Researcher: A methionine lies among alanines and leucines on a helical face of Nup85, a nuclear pore protein, here from Ditrysia. Our starting design against that face is a 69-residue minibinder.

The target sequence: MFVQTPALAVKISSQTVCAIKSAYHLSGNRIGSALAWAVRGGSARAARRAAQRALLQYTREGTLPAADALLTIGPHMLLADQLVFLAKYCEFHRLYKNRDFKAAGKLLISLLTSKITPDYFWETLLLDTLPLLESDTVIFSAEETCDTMALLAHKGRSLSEEKTELLRLALVRNLARASLAPSEE

The starting binder: AYERDERILRAARKYLKFYRKLQRKLRKMRDDPSSSGDDDDDKKFRKEIIKILKEVAKIIFDAVIKRLQ

Backbone model:
Amino acid sequence: MFVQTPALAVKISSQTVCAIKSAYHLSGNRIGSALAWAVRGGSARAARRAAQRALLQYTREGTLPAADALLTIGPHMLLADQLVFLAKYCEFHRLYKNRDFKAAGKLLISLLTSKITPDYFWETLLLDTLPLLESDTVIFSAEETCDTMALLAHKGRSLSEEKTELLRLALVRNLARASLAPSEE
Amino acid sequence: AYERDERILRAARKYLKFYRKLQRKLRKMRDDPSSSGDDDDDKKFRKEIIKILKEVAKIIFDAVIKRLQ
């Protein structure tokens, strides 16, 4: 079917320009700009690609490059699953930085049990549980601890043996703590 | 499936008591001025304790995984 109306033709051209600008910024490693252009153009593919690049950069460098762009996205985060994941993961870091460890722990469990976790991000998510498991305060319940153990067994196969040992030790320690009355710790 | 076998939880609690006892002993050895001379035997002993803690934790972990399946 041909698009003949000037308004539809302008929309298609505008969406195409936004996708091209998103790709241009992504090729220059300007991930926040690439994401902003992808969202403006409504391109799920471009948004997914930019979000994936941000998450991959975090696994390698420990910095999240898209945080400022995510502040302005609002409901447009629903454009792609990996954009939703990135937004929630940034919120996890914000909660952790603000020392809201209980809320950070709940959000991290939500990410761990979600169906939107990218396959390449499981090592990072599992390792993020370690500071919470080692906290003086019991953050994860016995049930949440067991869920994390199952995920380590199924999704943590690429972790080094040293990291796997640290996680197992922290998880078993926390299972015991969480199975006692929390006020008794 | 998820609800816990009390035998596994009891083992985890005994492990926690053992873990805490060993951590306190390890802290005492580090802070004790009488142990400051030659620490090679102390370092080897500390490594062995940590190895045992990891091995017991793996046994308990594997028991939990088996029950979840």

How do they fit together?

Modeller: The structures and binding outcomes here are all computational estimates, and none has been measured. That methionine is M149; residues numbered above 140 are the target's, and those below 70 the binder's. The binder's first helix lies along target residues L169 to L180. Its second covers M149, L152 and A153 and reaches across to E165, R168 and V172. Each variant is compared with the template, the best design so far.

Researcher: What does Y to D at position 19 do?

Modeller: It is predicted to be harmful. Y19, on the first helix, rests against L169 and R173. Aspartate forms a salt bridge with R173 but leaves L169, which Y15 now touches. The charge pair apparently does not repay the lost ring in this setting.

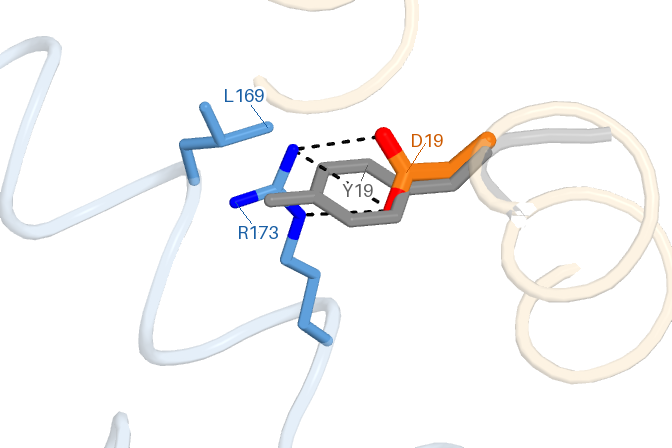
Y to D at position 19 beside L169 and R173, with the old side chain gray, the new one orange and target residues blue. Throughout, dashed lines are the polar contacts of just the one model drawn; the discussion ignores those that don't recur across predictions.

Researcher: And L to W at position 53?

Modeller: That variant is far inferior by the score. L53, on the second helix, only grazes L169. With tryptophan, no reliable binding arrangement emerges, so there are no new contacts to explain the drop.

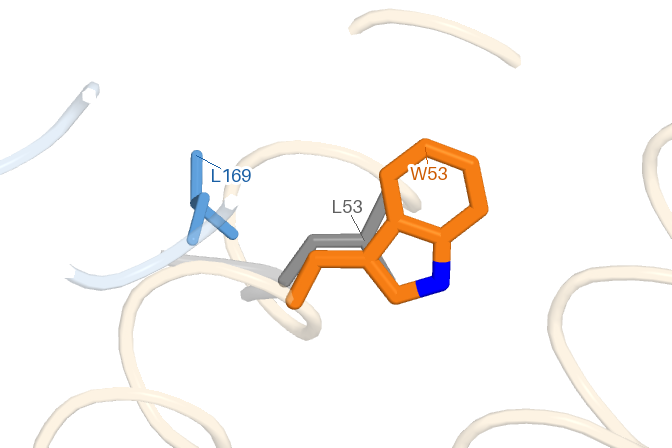
L to W at position 53, with the target's L169.

Researcher: Take R to K at position 13, F to W at position 61 and L to Q at position 68 together.

Modeller: The set is predicted to be harmful. K13 keeps L180 but lacks arginine's hydrogen bond to S179. W61 meets M149, L152 and R168 as phenylalanine does, and Q68 settles against A150. Elsewhere Y15 gains R173 and V64 gains C146, while packing lapses between L9 and L175, Y19 and L169, and K54 and E165. No single mutation can be blamed.

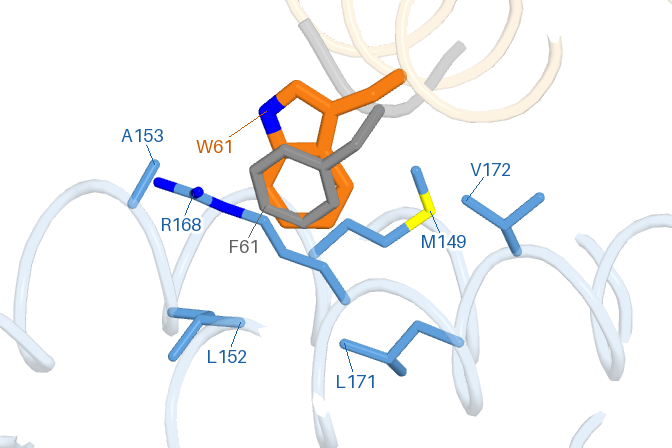
F to W at position 61, among target residues including M149, L152 and R168.

Researcher: How about L to Y at position 53?

Modeller: It is predicted to be very harmful. Leucine's faint touch on L169 gives way to a complex that cannot be modelled with confidence. A large ring may be awkward here with the present neighbours, but that is a guess.

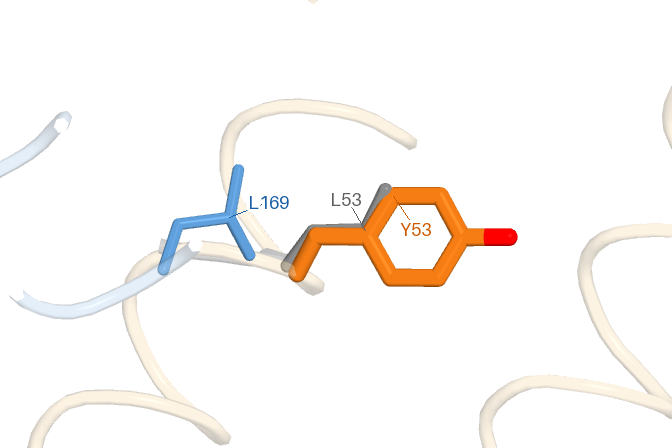
L to Y at position 53, near L169.

Researcher: What about K to W at position 58?

Modeller: By the score, it is inferior. Both side chains lie against R168 from the second helix, and V64 picks up C146. An indole can stack on arginine, but this one finds no additional partner, and the contacts leave the decline unexplained.

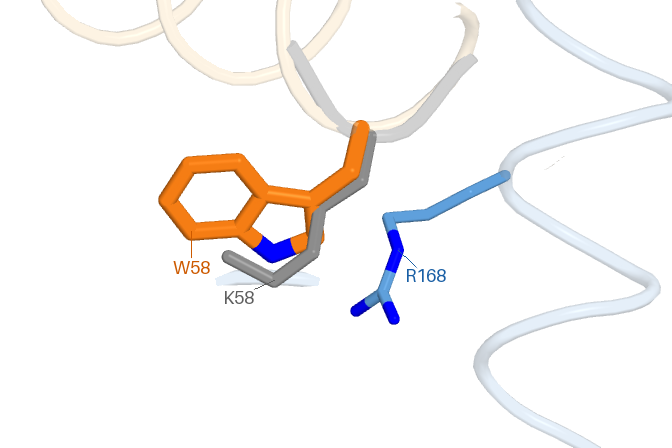
K to W at position 58, next to R168.

Researcher: And L to M at position 68?

Modeller: This mutation is predicted to be helpful, and the variant becomes the template. Near the end of the second helix, leucine hardly reaches C146 and A150. Methionine nestles against both, and V64 also meets C146. Its longer, flexible, nonpolar chain probably suits the shallow surface these small residues form.

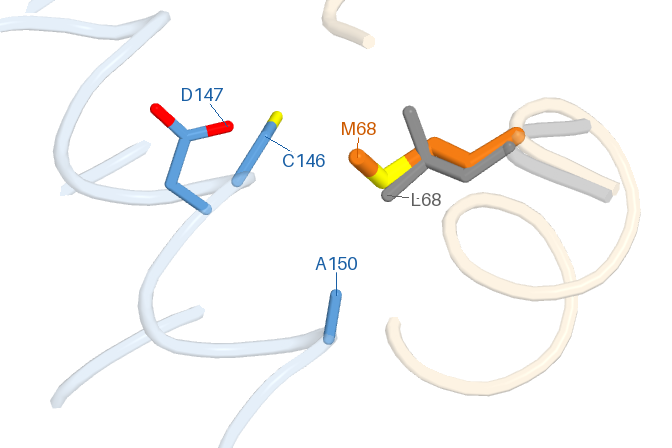
L to M at position 68, with C146, D147 and A150.

Researcher: What comes of Y to F at position 15?

Modeller: A variant superior by the score, so F15 joins M68 in the template. Tyrosine on the first helix touches V172, whereas phenylalanine touches both V172 and L169. Removing the hydroxyl plausibly lets the ring sit more comfortably on these aliphatic side chains.

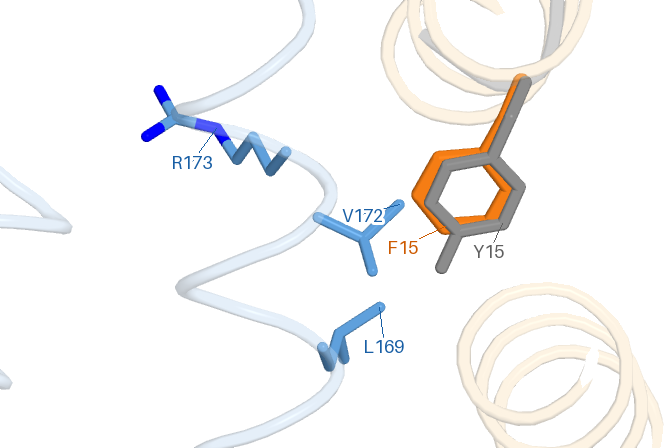
Y to F at position 15, alongside L169, V172 and R173.

Researcher: Try K to R at position 54.

Modeller: It is predicted to be harmless, with about the same result as the template, which keeps its lysine. Either side chain leans on E165 from the second helix and makes a salt bridge with it, so one positive charge seems to stand in for another.

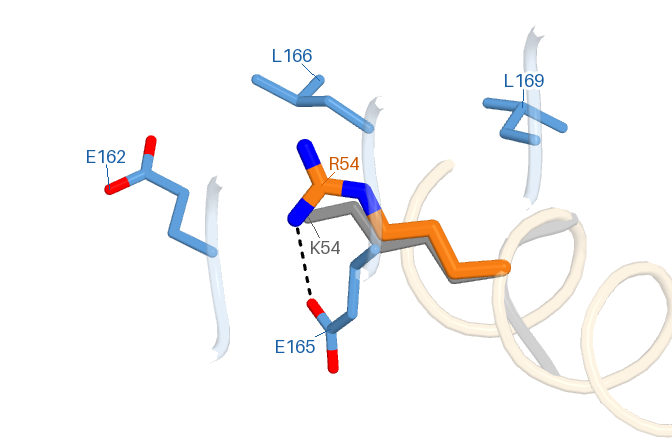
K to R at position 54, near E162, E165, L166 and L169.

Researcher: And I to L at position 60?

Modeller: That one is inferior by the score. Both isomers contact V172, so the partners alone do not account for it. Isoleucine branches closer to the backbone, and that shape may fit the valine more closely.

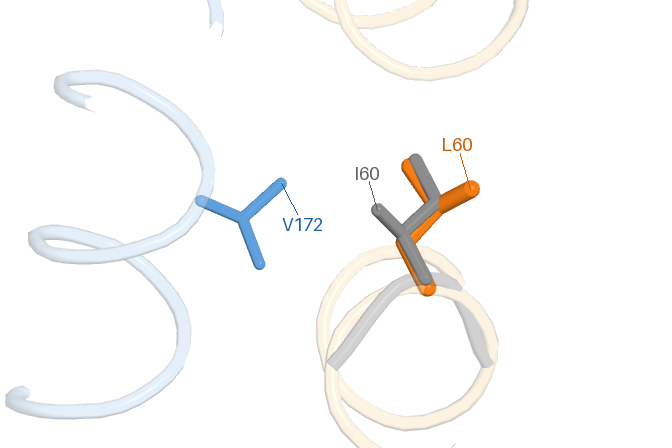
I to L at position 60, beside V172.

Researcher: Suppose we combine L to Q at position 9, A to N at position 12 and F to A at position 61.

Modeller: Together they are predicted to be severely harmful. In the template, L9 lies on L175 and S179, A12 on A176, and F61 on M149, L152 and R168. The variant has no dependable docked structure. Making two nonpolar contacts polar while removing a ring probably weakens both helices' footing, though the effects cannot be separated.

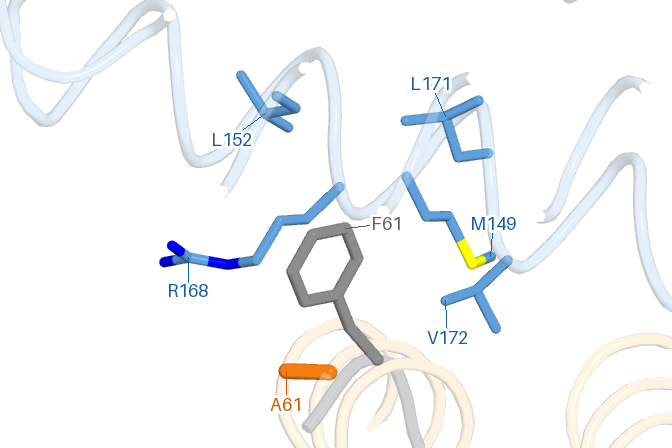
F to A at position 61, with the variant laid onto the earlier design's pose near M149, L152 and R168.

Researcher: What does A to G at position 57 give?

Modeller: A far inferior variant by the score. Alanine's methyl sits against L169 and V172, while glycine merely brushes V172. The mutation likely leaves a gap, and glycine's flexibility may also loosen the second helix.

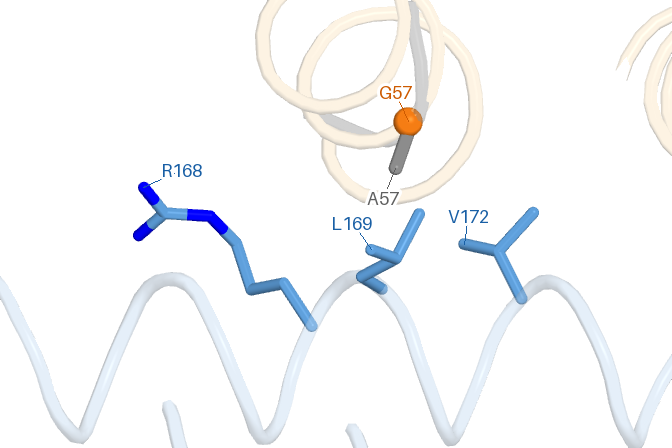
A to G at position 57, with R168, L169 and V172.

Researcher: Consider Y to D at position 19, K to R at position 54 and F to W at position 61.

Modeller: The combination is predicted to be harmless but no advance, so the template stays. D19 pairs with R173, R54 trades E165 for packing on L169, and W61 adds L171 and V172 to phenylalanine's partners. A12 gains L180 and F15 gains R173. However, L9 loses L175, A57 loses L169, and R13's hydrogen bond to S179 disappears. Gains and losses may cancel.

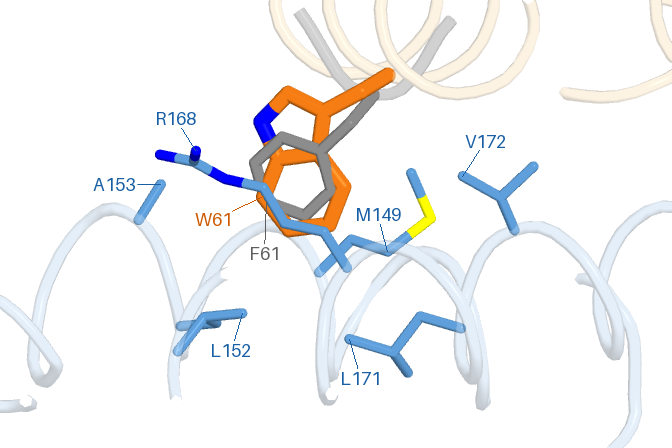
F to W at position 61, surrounded by target residues including M149, L152, R168, L171 and V172.

Researcher: How does I to Y at position 65 fare?

Modeller: It is predicted to be strongly harmful. Isoleucine covers M149 and A153. Tyrosine keeps A153, reaches A150 and H154, and hydrogen bonds to H154, but abandons M149. On the other helix, L9 and R13 lose their links to S179. The larger ring may shift the whole binder, at a cost the new hydrogen bond cannot cover.

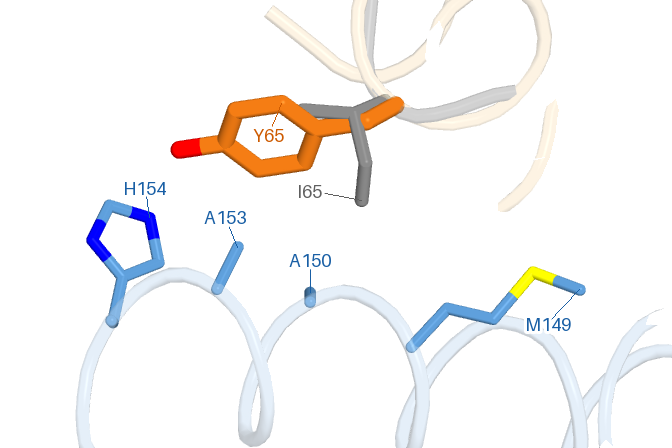
I to Y at position 65, with M149, A150, A153 and H154.

Researcher: And L to K at position 16?

Modeller: The variant is much inferior by the score. Leucine, on the first helix, rests on A176 and R177. Lysine keeps both and adds L180, but brings a positive charge to a partly nonpolar patch beside an arginine, which is probably unfavorable. Y2 also loses A142, Y19 loses L169, and the R13 hydrogen bond to S179 breaks.

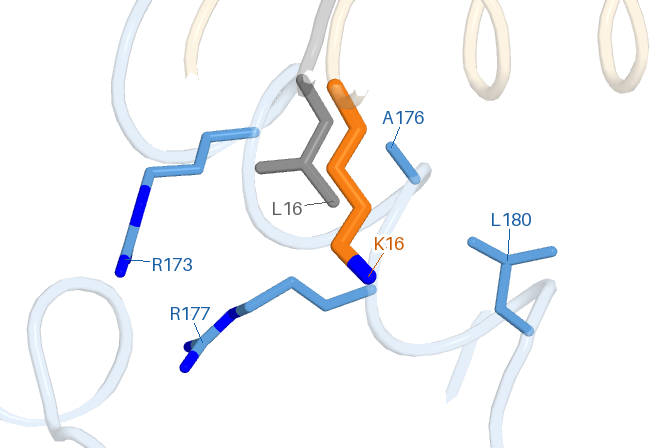
L to K at position 16, among R173, A176, R177 and L180.

Researcher: What about Y to D at position 19, L to W at position 53 and K to R at position 54?

Modeller: This trio is predicted to be helpful, and all three enter the template. D19 swaps tyrosine's packing for a salt bridge to R173, and R54 bridges to E162 as well as E165. W53 only skims L169, as leucine does. L16 gains R173, while A57 loses V172.

Singly, on earlier templates, D19 is harmful, W53 very harmful and R54 neutral in the predictions. The added charge pairs may contribute, but no mutation can take the credit. Their effects seem to depend on each other or on the changed template.

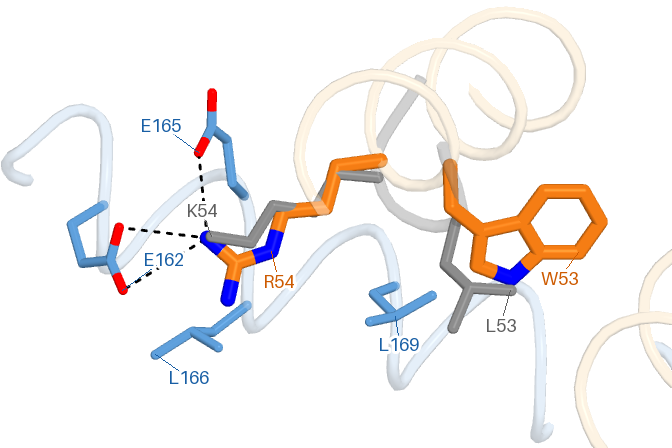
K to R at position 54 and L to W at position 53, with E162, E165, L166 and L169.

Researcher: And L to F at position 16?

Modeller: By the score, inferior. Phenylalanine has the same partners as leucine: R173, A176 and R177. The contacts show no cause, though a rigid ring may fit less well between the arginines.

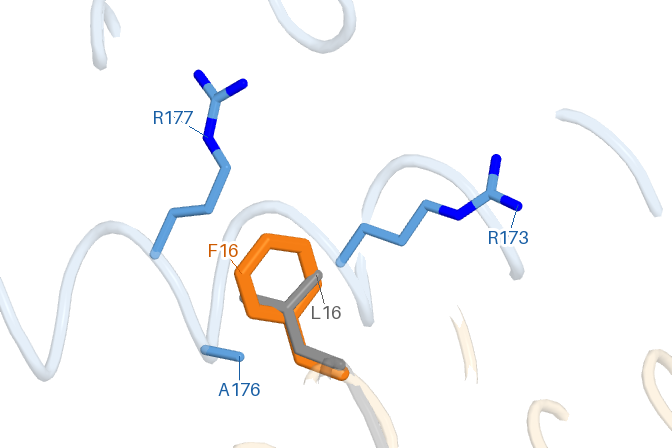
L to F at position 16, beside R173, A176 and R177.

Researcher: What happens with L to P at position 9?

Modeller: The mutation is predicted to be harmful. Leucine's packing on L175 and S179 is replaced by a glancing contact with L180, and Y2 comes away from A142, E143 and C146. Proline lacks a backbone hydrogen bond donor, so it may distort the first helix and displace the preceding loop. New packing of A12 on L180, F15 on R173 and W53 on L169 does not compensate.

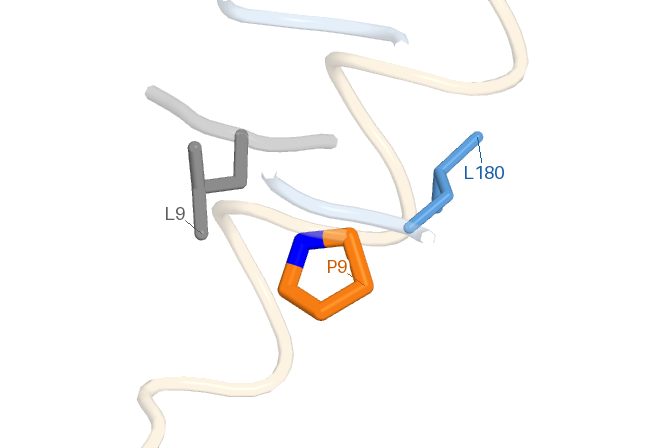
L to P at position 9 near L180, with the old binder laid onto the new pose.

Researcher: And F to E at position 61?

Modeller: It is predicted to be highly harmful. Phenylalanine spans M149, L152 and R168, whereas the glutamate variant yields no trustworthy complex. Although R168 offers an opposite charge, burying a carboxylate beside methionine and leucine is probably too costly.

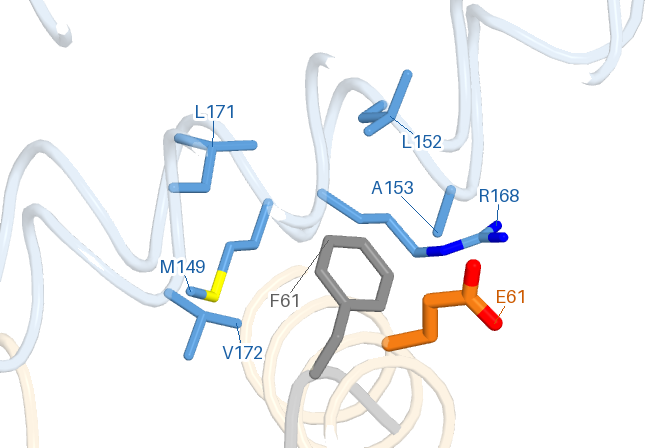
F to E at position 61, with the variant laid onto the earlier design's pose near M149, L152 and R168.

Researcher: Which design comes out best overall?

Modeller: The one carrying F15, D19, W53, R54 and M68. It is far superior to the start by the score, and its interface is predicted with confidence.

Its sequence: AYERDERILRAARKFLKFDRKLQRKLRKMRDDPSSSGDDDDDKKFRKEIIKIWREVAKIIFDAVIKRMQ

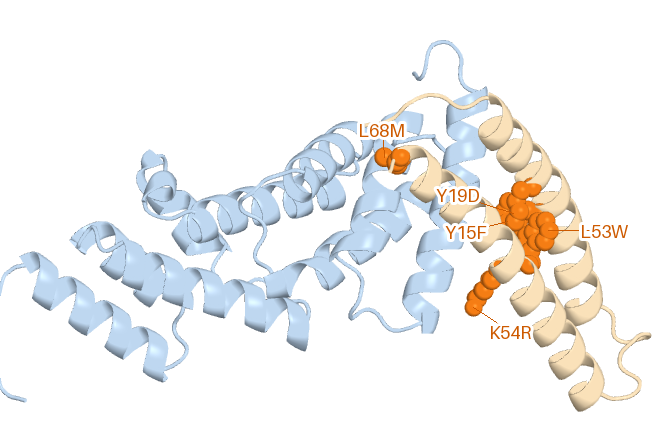
The whole final complex, with the target pale blue, the binder pale orange and side chains that differ from the start as orange spheres.

Researcher: So what does this target want from a binder?

Modeller: The predictions favor closely fitted nonpolar side chains on both helices. On the second, that means an aromatic ring at position 61 and isoleucine at 65 over M149, alanine at 57 against L169, isoleucine at 60 against V172, and methionine at 68 over C146 and A150. On the first, they favor leucine at 9 and 16 and phenylalanine at 15. The best design also retains A12 against A176, R13 bonded to S179, K58 along R168 and Y2 on the A142 to C146 patch.

Charge pairs seem to suit the edges, with D19 facing R173 and R54 facing E162 and E165, but their predicted benefit appears only together with W53. The predictions argue against charge at 16 or 61, glycine at 57, proline at 9, extra bulk at 16, 58 or 65, and a large ring introduced alone at 53.